Computed effects of side-chain swaps in a nanobody against a reductase from Lentilactobacillus senioris

The target was a reductase from Lentilactobacillus senioris, of which the sequence shown may be a single domain: MLYQYRKDYEKVTMGLLSLIDSLDNMDLVEQQLNWYVENDDHHLWLYRDPNNNWTGLVGTEERQGQLLIHQIICTPGEHKQNTYNQMLNELNEAYPKLKIVASLANRRICLEWENQLRE

The binder was a nanobody, numbered sequentially along the chain shown, and its starting sequence served as the first running best: EVQLVESGGGLVQPGGSLRLSCAASGGFSEKDLVGWFRQAPGKEREFVAAILGIFGITAYADSVKGRFTISADNSKNTAYLQMNSLKPEDTAVYYCAKISTSNRRDWGQGTLVTVSS

The predicted pose of the binder on its target:
Amino acid sequence: MLYQYRKDYEKVTMGLLSLIDSLDNMDLVEQQLNWYVENDDHHLWLYRDPNNNWTGLVGTEERQGQLLIHQIICTPGEHKQNTYNQMLNELNEAYPKLKIVASLANRRICLEWENQLRE
Amino acid sequence: EVQLVESGGGLVQPGGSLRLSCAASGGFSEKDLVGWFRQAPGKEREFVAAILGIFGITAYADSVKGRFTISADNSKNTAYLQMNSLKPEDTAVYYCAKISTSNRRDWGQGTLVTVSS
């Protein structure tokens, strides 16, 4: 289940962001978190699995009828695309008037999700 | 450089428990993901569990969820894998690893766990 970012999630959120390869030090992790928090068009969501573990994060930007996926990450494990699909399904339900759009880095994840919707 | 030393393996009956330890001589940095992997005879090394202890992030393979618990004691530079309700299919050499954000992995030498009646 997705949960919208709150200040009391800061520690776990920084941990999940630190799993992103391009955020290779904690100063960059903190800058990325601030980027989401400081603009109302930016959204940060945490995914909690059925065992109550924080296992995913998705960060988005809302623009002109679109919801751009800037980051989507999950913890190491099997069947990571299943977790991505759950997060994207919940985003799609939360923003029914916005088109989910992949960044270049996330294109395959979002394409596989879209294929699941047609099947 | 970090040297990783696993301990706590052994022979145990099905349904039994073991606790594995992974001591890191150089300690763990704030972004080090510490994981456990295992390799059964004739199989590829597979993921078991990982922890980013400073941030409280844990991950588990589906086959061990609810039975295994990963934890860390940063004051001792040690990660632990508590293995409960052990099954014969859990028999393997268990490896501790430090995983950097650039996917570099530093491996321990492994500890054998045998689950047999």
């Amino acid at each position: 289940m997705l949960y919208q970012y709150r200040k009391d999630y800061e520690k776990v959120t920084m941990g999940l962001l630190s799993l992103i390869d391009s955020l290779d030090n904690m100063d960059l992790v903190e800058q990325q978190l601030n980027w989401y928090v400081e603009n109302d068009d930016h959204h940060l969501w945490l995914y909690r699995d059925p065992n109550n573990n924080w296992t995913g994060l998705v960060g988005t930007e809302e623009r002109q009828g679109q919801l751009l996926i800037h980051q989507i990450i999950c913890t190491p494990g099997e069947h990571k695309q299943n977790t991505y699909n759950q997060m994207l399904n919940e985003l799609n339900e939360a923003y029914p008037k916005l088109k989910i759009v992949a960044s270049l880095a996330n294109r395959r994840i979002c394409l596989e999700w879209e294929n699941q919707l047609r099947e | 450089e970090v040297q990783l030393v696993e301990s706590g393996g052994g022979l145990v009956q099905p349904g039994g428990s073991l606790r594995l330890s992974c001591a890191a001589s150089g300690g763990f940095s704030e972004k080090d993901l510490v994981g456990w992997f295992r390799q059964a005879p004739g199989k590829e090394r597979e993921f078991v569990a990982a922890i980013l202890g400073i941030f409280g992030i844990t991950a588990y393979a589906d086959s061990v969820k609810g039975r295994f618990t990963i934890s860390a004691d940063n004051s001792k530079n040690t990660a632990y894998l508590q293995m409960n309700s052990l099954k014969p299919e859990d028999t393997a050499v268990y490896y501790c690893a430090k995983i950097s954000t650039s996917n570099r992995r530093d491996w321990g030498q492994g500890t054998l766990v045998t689950v047999s009646s």

All structures and all effects of the swaps reported here were computed from models of the complex, and none was measured by experiment.

T58I, T101S and S102K, when placed together in the running best, were predicted to shift binding to the target unfavorably. The running best therefore stayed as it was. In it, the binder's T58 (CDR2) lightly touched the target's N53 and T75, T101 (CDR3) lightly touched the target's S18, D21 and D24, and S102 (CDR3) had no lasting contact. The mutant's own contacts could not be modelled reliably, and such slight starting contacts do not explain the loss.

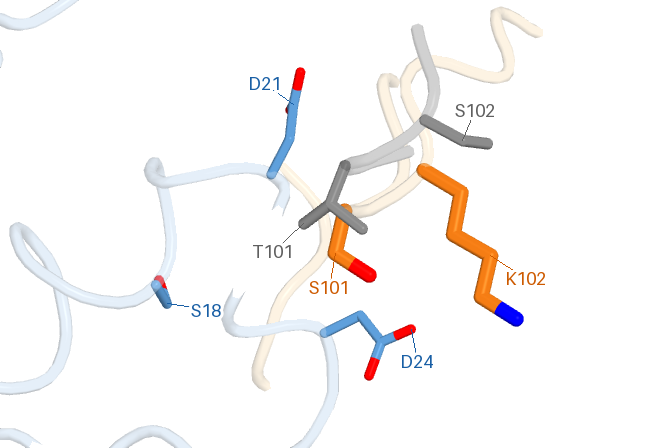
Close-up of T101S and S102K in the binder, with the old side chains gray, the new ones orange, and the target's S18, D21 and D24 blue. Here and below, any dashes link polar atoms that lie close in one sampled model; only those that persist from model to model count as bonds in the text.

For the mutation I54W with T58I, the predicted binding call was unchanged relative to the running best, and neither swap was carried forward. Both positions lie in CDR2. I54 made only a light contact with the target's K11, and T58 did little more at N53 and T75. Where the new side chains settled was uncertain. With so little contact at either position beforehand, a small net effect is unsurprising, but the model does not show whether two effects cancelled.

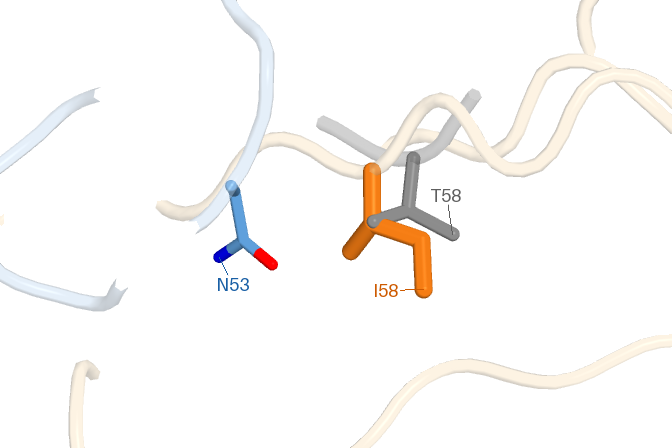
Close-up of T58I in the binder, with the target's N53.

In simulations of the complex with the target, the variant carrying L52F, T58G and A59E was predicted to bind less favorably than the running best, which was kept. In CDR2 of the running best, L52 lay against the target's G15 and A59 against its P76, while T58 touched N53 and T75 lightly. No dependable contacts could be assigned to the replacements. One plausible reason is that A59E set a charged side chain against nonpolar P76, although the three swaps were not separated.

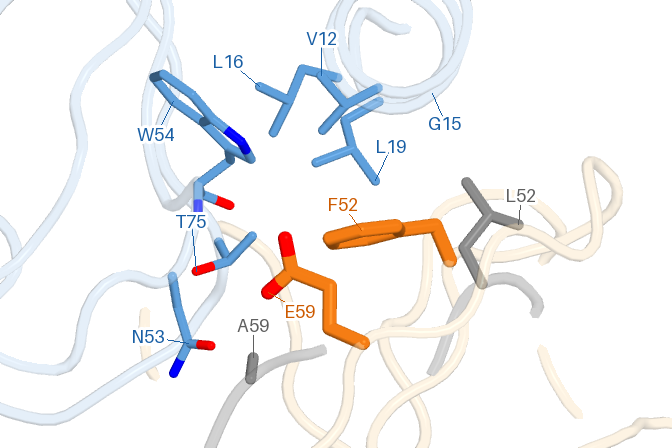
Close-up of L52F and A59E in the binder, with the target's V12, G15, L16, L19, N53, W54 and T75.

I54W and N103Y, when placed in the running best, were predicted to shift binding to the target favorably, and both were carried forward. The contacts do not account for the gain. W54 (CDR2) touched the target's K11 as lightly as I54 had, and Y103 (CDR3) lost the slight contact that N103 had made with the target's D21. Since the swaps came together, neither can be credited alone.

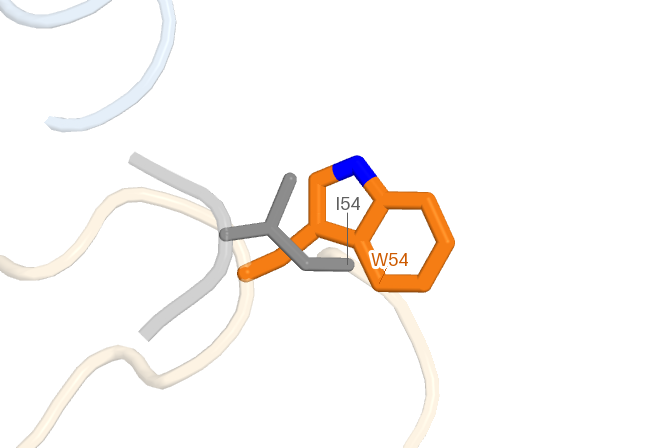
Close-up of I54W in the binder, where no target residue is close enough to be drawn.

For the mutation L33V with L52F and I99T, the predicted binding call was greatly weakened relative to the running best, so all three were dropped. L33 (CDR1) rested on the target's P76 and L52 on its G15, whereas I99 (CDR3) had no stable contact with the target. The mutant's interface was not resolved with confidence. The added bulk of phenylalanine at position 52 may have been hard to accommodate beside G15, but the other two swaps could also have contributed.

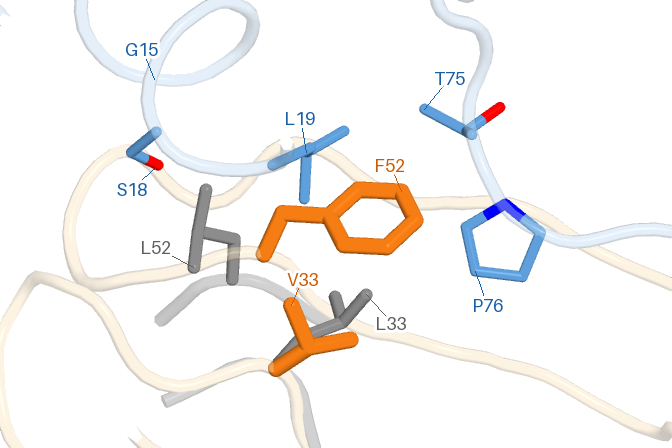
Close-up of L52F and L33V, with the variant laid onto the earlier design's pose and the target's G15, S18, L19, T75 and P76 drawn.

In simulations of the complex with the target, the variant carrying K31W, L33M and F55L was predicted to bind far less favorably than the running best, which did not change. In CDR1, the side chain of K31 had hydrogen-bonded to the backbone of the target's S18 and L23 and lain against D24 and M26, while L33 covered P76. In CDR2, F55 sat against K11, M14, G15 and M26. The new contacts were unclear. Tryptophan lacks the positive charge that lysine held near acidic D24, which may be part of the loss.

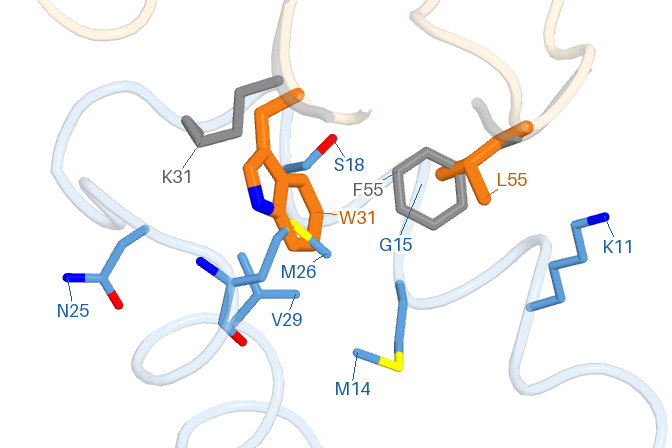
Close-up of K31W and F55L, with the variant laid onto the earlier design's pose and the target's K11, M14, G15, S18, N25, M26 and V29 drawn.

I57A, I99R and Y103G, when placed in the running best, were predicted to shift binding to the target strongly in the unfavorable direction. None was kept. I57 (CDR2) had been in contact with the target's V12, G15 and L16, whereas I99 and Y103 had no settled partner. The model gave no trustworthy placement for the replacements. Alanine offers much less nonpolar surface than isoleucine, so a poorer fit against V12 and L16 is a reasonable inference, though not an isolated cause.

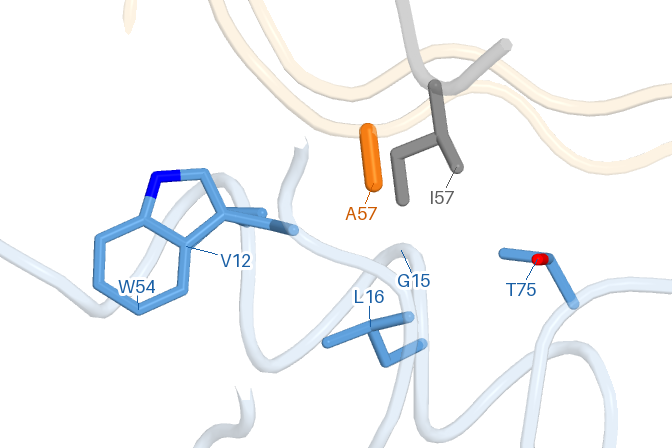
Close-up of I57A in the binder, with the target's V12, G15, L16, W54 and T75.

For the mutation L52N with T101S and S102K, the predicted binding call was improved relative to the running best, and the three swaps were carried forward. N52 gave up the contact L52 had made with the target's G15 and only grazed S18. S101, like T101 before it, had no steady contact. K102 now lay against the target's D21, and the side chain of K31 gained a hydrogen bond to the backbone of I20. Attraction between K102 and acidic D21 may have helped, although T101S and S102K had accompanied a loss when combined with T58I.

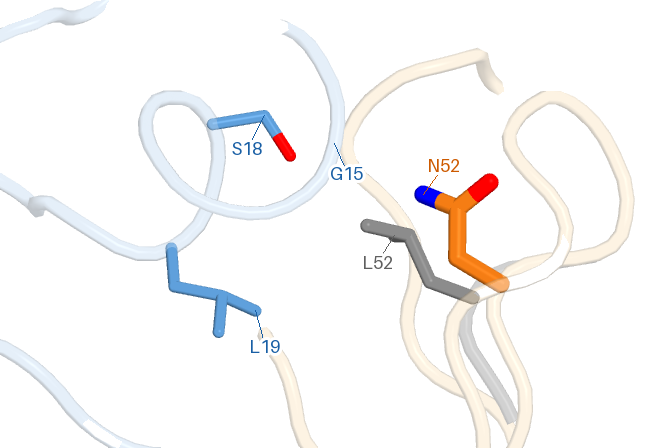
Close-up of L52N in the binder, with the target's G15, S18 and L19.

In simulations of the complex with the target, the variant carrying T58I and R105Y was predicted to bind more favorably than the running best, and it took that place. I58 now rested on the target's N53, where T58 had only brushed N53, W54 and T75. Y105 (CDR3) lightly touched P76, where R105 had no steady contact. Elsewhere, K65 in the framework reached N51 and S101 hydrogen-bonded to D21, while E30 left M26 and K31 lost its hydrogen bonds to the backbone of I20 and L23. Isoleucine's larger nonpolar surface may have firmed up the contact at N53, but the two swaps were not tested apart.

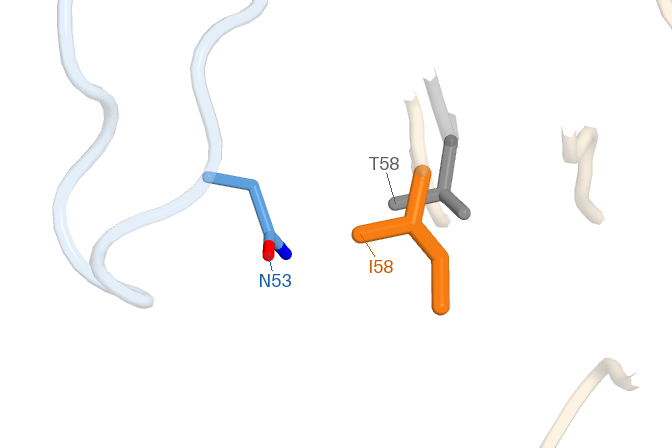
Close-up of T58I in the binder, with the target's N53.

K31N and I99V, when placed in the running best, were predicted to shift binding to the target strongly in the unfavorable direction, and both were discarded. K31 had lain against the target's S18 and D24, with a side-chain hydrogen bond to the backbone of S18, and N31 kept none of this. I99 had rested on P76, and V99 did not. The backbone hydrogen bond from K102 to D21 also disappeared. Asparagine is shorter than lysine and uncharged, which probably explains the empty contact at position 31.

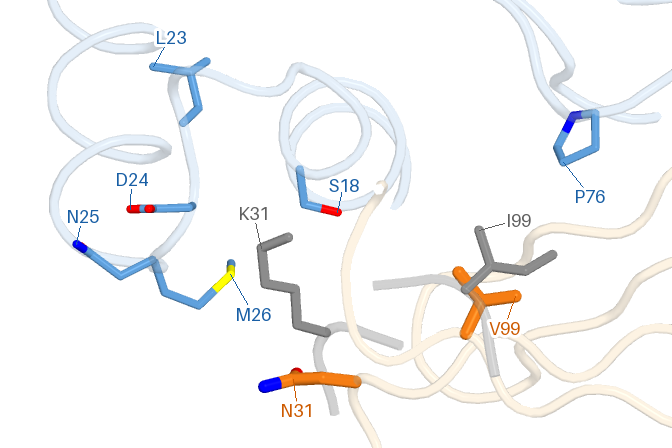
Close-up of K31N and I99V in the binder, with the target's S18, L23, D24, N25, M26 and P76.

For the mutation E30P with S101A, the predicted binding call was greatly weakened relative to the running best, so neither was kept. Position 30 (CDR1) had no steady contact before or after. S101 had hydrogen-bonded to the target's D21 and lain against it, and A101 only skimmed it. K31 exchanged its hydrogen bond to the backbone of S18 for others to the backbone of L23 and D24, and K65 lost N51. Alanine has no hydroxyl group with which to replace the bond to D21, a likely contributor, but an effect of proline cannot be excluded.

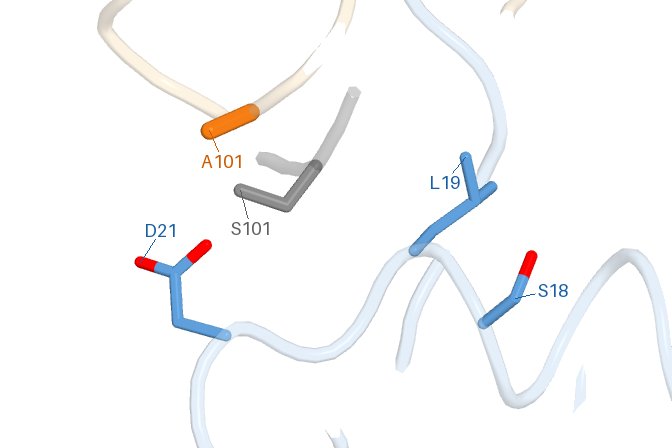
Close-up of S101A in the binder, with the target's S18, L19 and D21.

In simulations of the complex with the target, the variant carrying F55R, I57K and R104D was predicted to bind far less favorably than the running best, which remained in place. F55 had covered the target's K11, M14, G15 and M26, I57 had rested on G15 and L16, and R104 (CDR3) had lightly touched D21 and D24. The mutant's contacts could not be established. All three swaps plausibly suffered from misplaced charge, with F55R, for example, bringing a positive side chain towards K11.

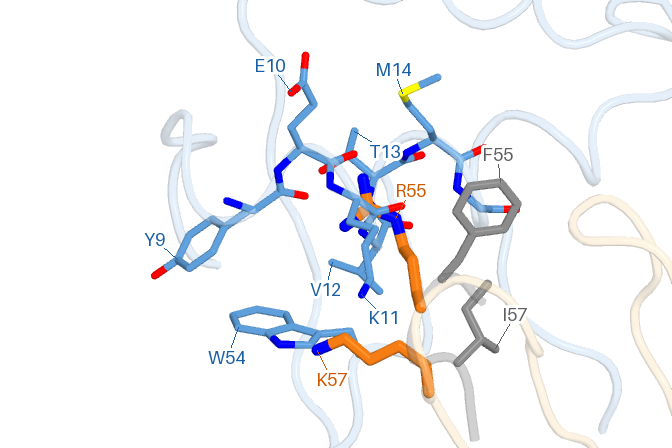
Close-up of F55R and I57K, with the variant laid onto the earlier design's pose and the target's Y9, E10, K11, V12, T13, M14, G15 and W54 drawn.

L33N and I58E, when placed in the running best, were predicted to shift binding to the target strongly in the unfavorable direction. The running best kept L33, which lay against the target's L19 and P76, and I58, which lay against N53. How the new side chains met the target was not clear from the model. Polar asparagine is probably a poor match for the nonpolar surface of L19 and P76, though the share due to I58E is unknown.

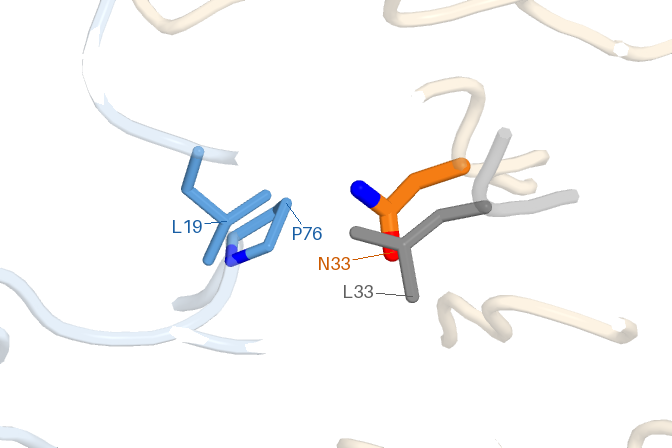
Close-up of L33N in the binder, with the target's L19 and P76.

For the mutation L33V with I58T and S101V, the predicted binding call was greatly weakened relative to the running best, and all three were set aside. The swaps fell on L33 at the target's L19 and P76, I58 at N53, and S101, which hydrogen-bonded to D21. I58T restored the starting residue. The resulting contacts were too uncertain to describe. Valine cannot form the side-chain hydrogen bond that serine made with D21, which may account for part of the loss.

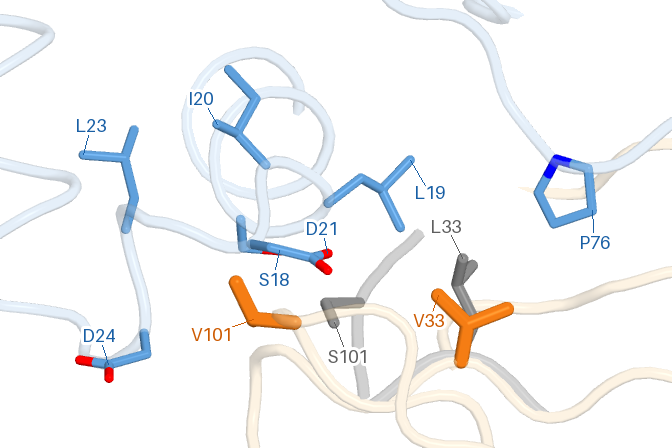
Close-up of S101V and L33V, with the variant laid onto the earlier design's pose and the target's S18, L19, I20, D21, L23, D24 and P76 drawn.

In simulations of the complex with the target, the variant carrying V34F, I57L and Y103N was predicted to bind more favorably than the running best, and all three swaps were carried forward. L57 stayed on the target's G15 and L16 and added V12. N103, a return to the starting residue, met D21 through a side-chain hydrogen bond where Y103 had used its backbone. Position 34 (CDR1) had no steady contact either way. K31 lost its hydrogen bond to the backbone of S18 and its contact with D24, and L33 moved off L19. Leucine keeps the nonpolar character of isoleucine, which may suit V12 and L16, but no single swap can be credited.

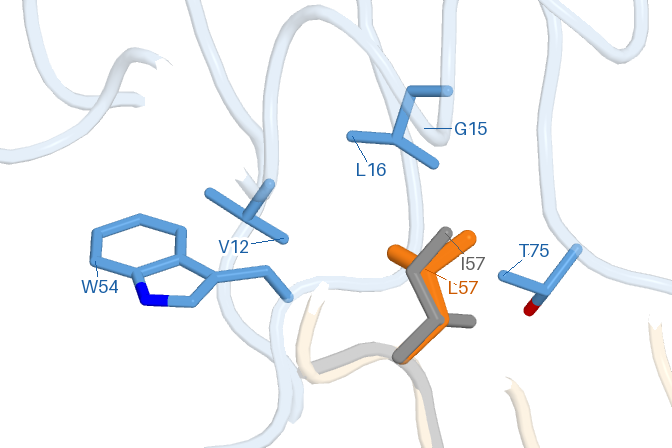
Close-up of I57L in the binder, with the target's V12, G15, L16, W54 and T75.

I58R and S101G, when placed in the running best, were predicted to shift binding to the target unfavorably, and neither was kept. R58 left the target's N53 and just touched W54. G101 lost the hydrogen bond to D21 and the contact with L19, keeping only a slight touch on D21. I99 also came away from P76. These losses outweighed new contacts from E30 to M26 and from the side chain of K31 to the backbone of S18 and L23. Glycine has no side chain with which to hold D21, a probable part of the cause.

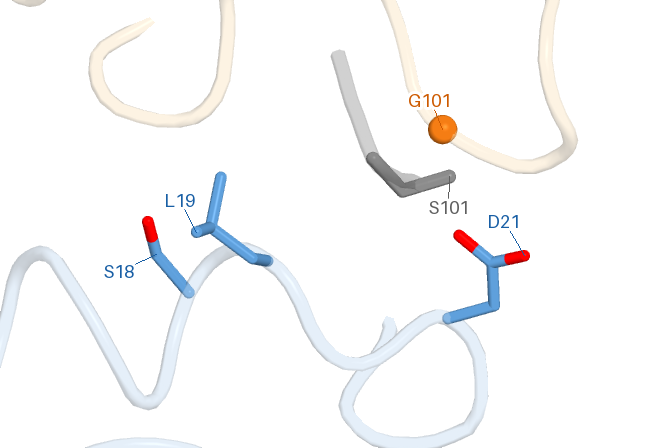
Close-up of S101G in the binder, with the target's S18, L19 and D21.

The overall best was therefore the variant that had introduced V34F, I57L and Y103N, predicted to bind far more favorably than the starting design, with moderate confidence in its modelled interface: EVQLVESGGGLVQPGGSLRLSCAASGGFSEKDLFGWFRQAPGKEREFVAAINGWFGLIAYADSVKGRFTISADNSKNTAYLQMNSLKPEDTAVYYCAKISSKNRYDWGQGTLVTVSS

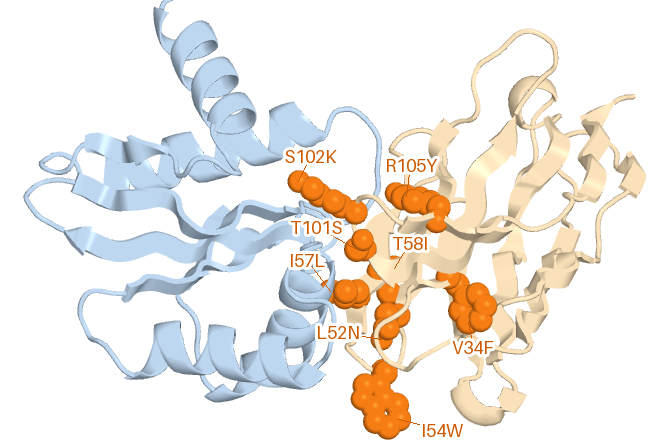
The whole final complex, with the target pale blue, the binder pale orange, and the side chains that differ from the start shown as orange spheres.

For this target, the predictions favor a nonpolar CDR2 centered on F55 and position 57. F55 covers the target's K11, G15 and M26, and both leucine and arginine there accompanied large losses. Position 57 faces V12, G15 and L16 and favors leucine or isoleucine over alanine or lysine. At position 58, isoleucine against N53 is favored in the later designs, where threonine, glutamate and arginine all accompanied losses. In the original background, T58I had shown no such benefit. Phenylalanine at position 52 is best avoided, while asparagine was accepted.

Around the target's P76, the predictions favor L33 and I99. Valine, methionine and asparagine at 33, and threonine, arginine and valine at 99, all appeared in mutants with large losses. F47 also rests on P76 and G77 but was never varied. Near the acidic D21, the favored side chains are a small hydroxyl at 101, namely serine rather than alanine, valine or glycine, and asparagine at 103. K102 appeared in both a losing and a winning combination, so its value probably depends on its neighbors. K31 is worth keeping, since tryptophan and asparagine there both accompanied large losses.

The main things to avoid are charge on the nonpolar CDR2 surface, loss of the serine hydroxyl at D21, and added negative charge near the target's E78, where the binder's E46 already sits as an untested like-charge neighbor. Because every mutant combined swaps, these preferences describe positions in context, and the gains seen with I54W, V34F and R105Y remain largely unexplained by contacts.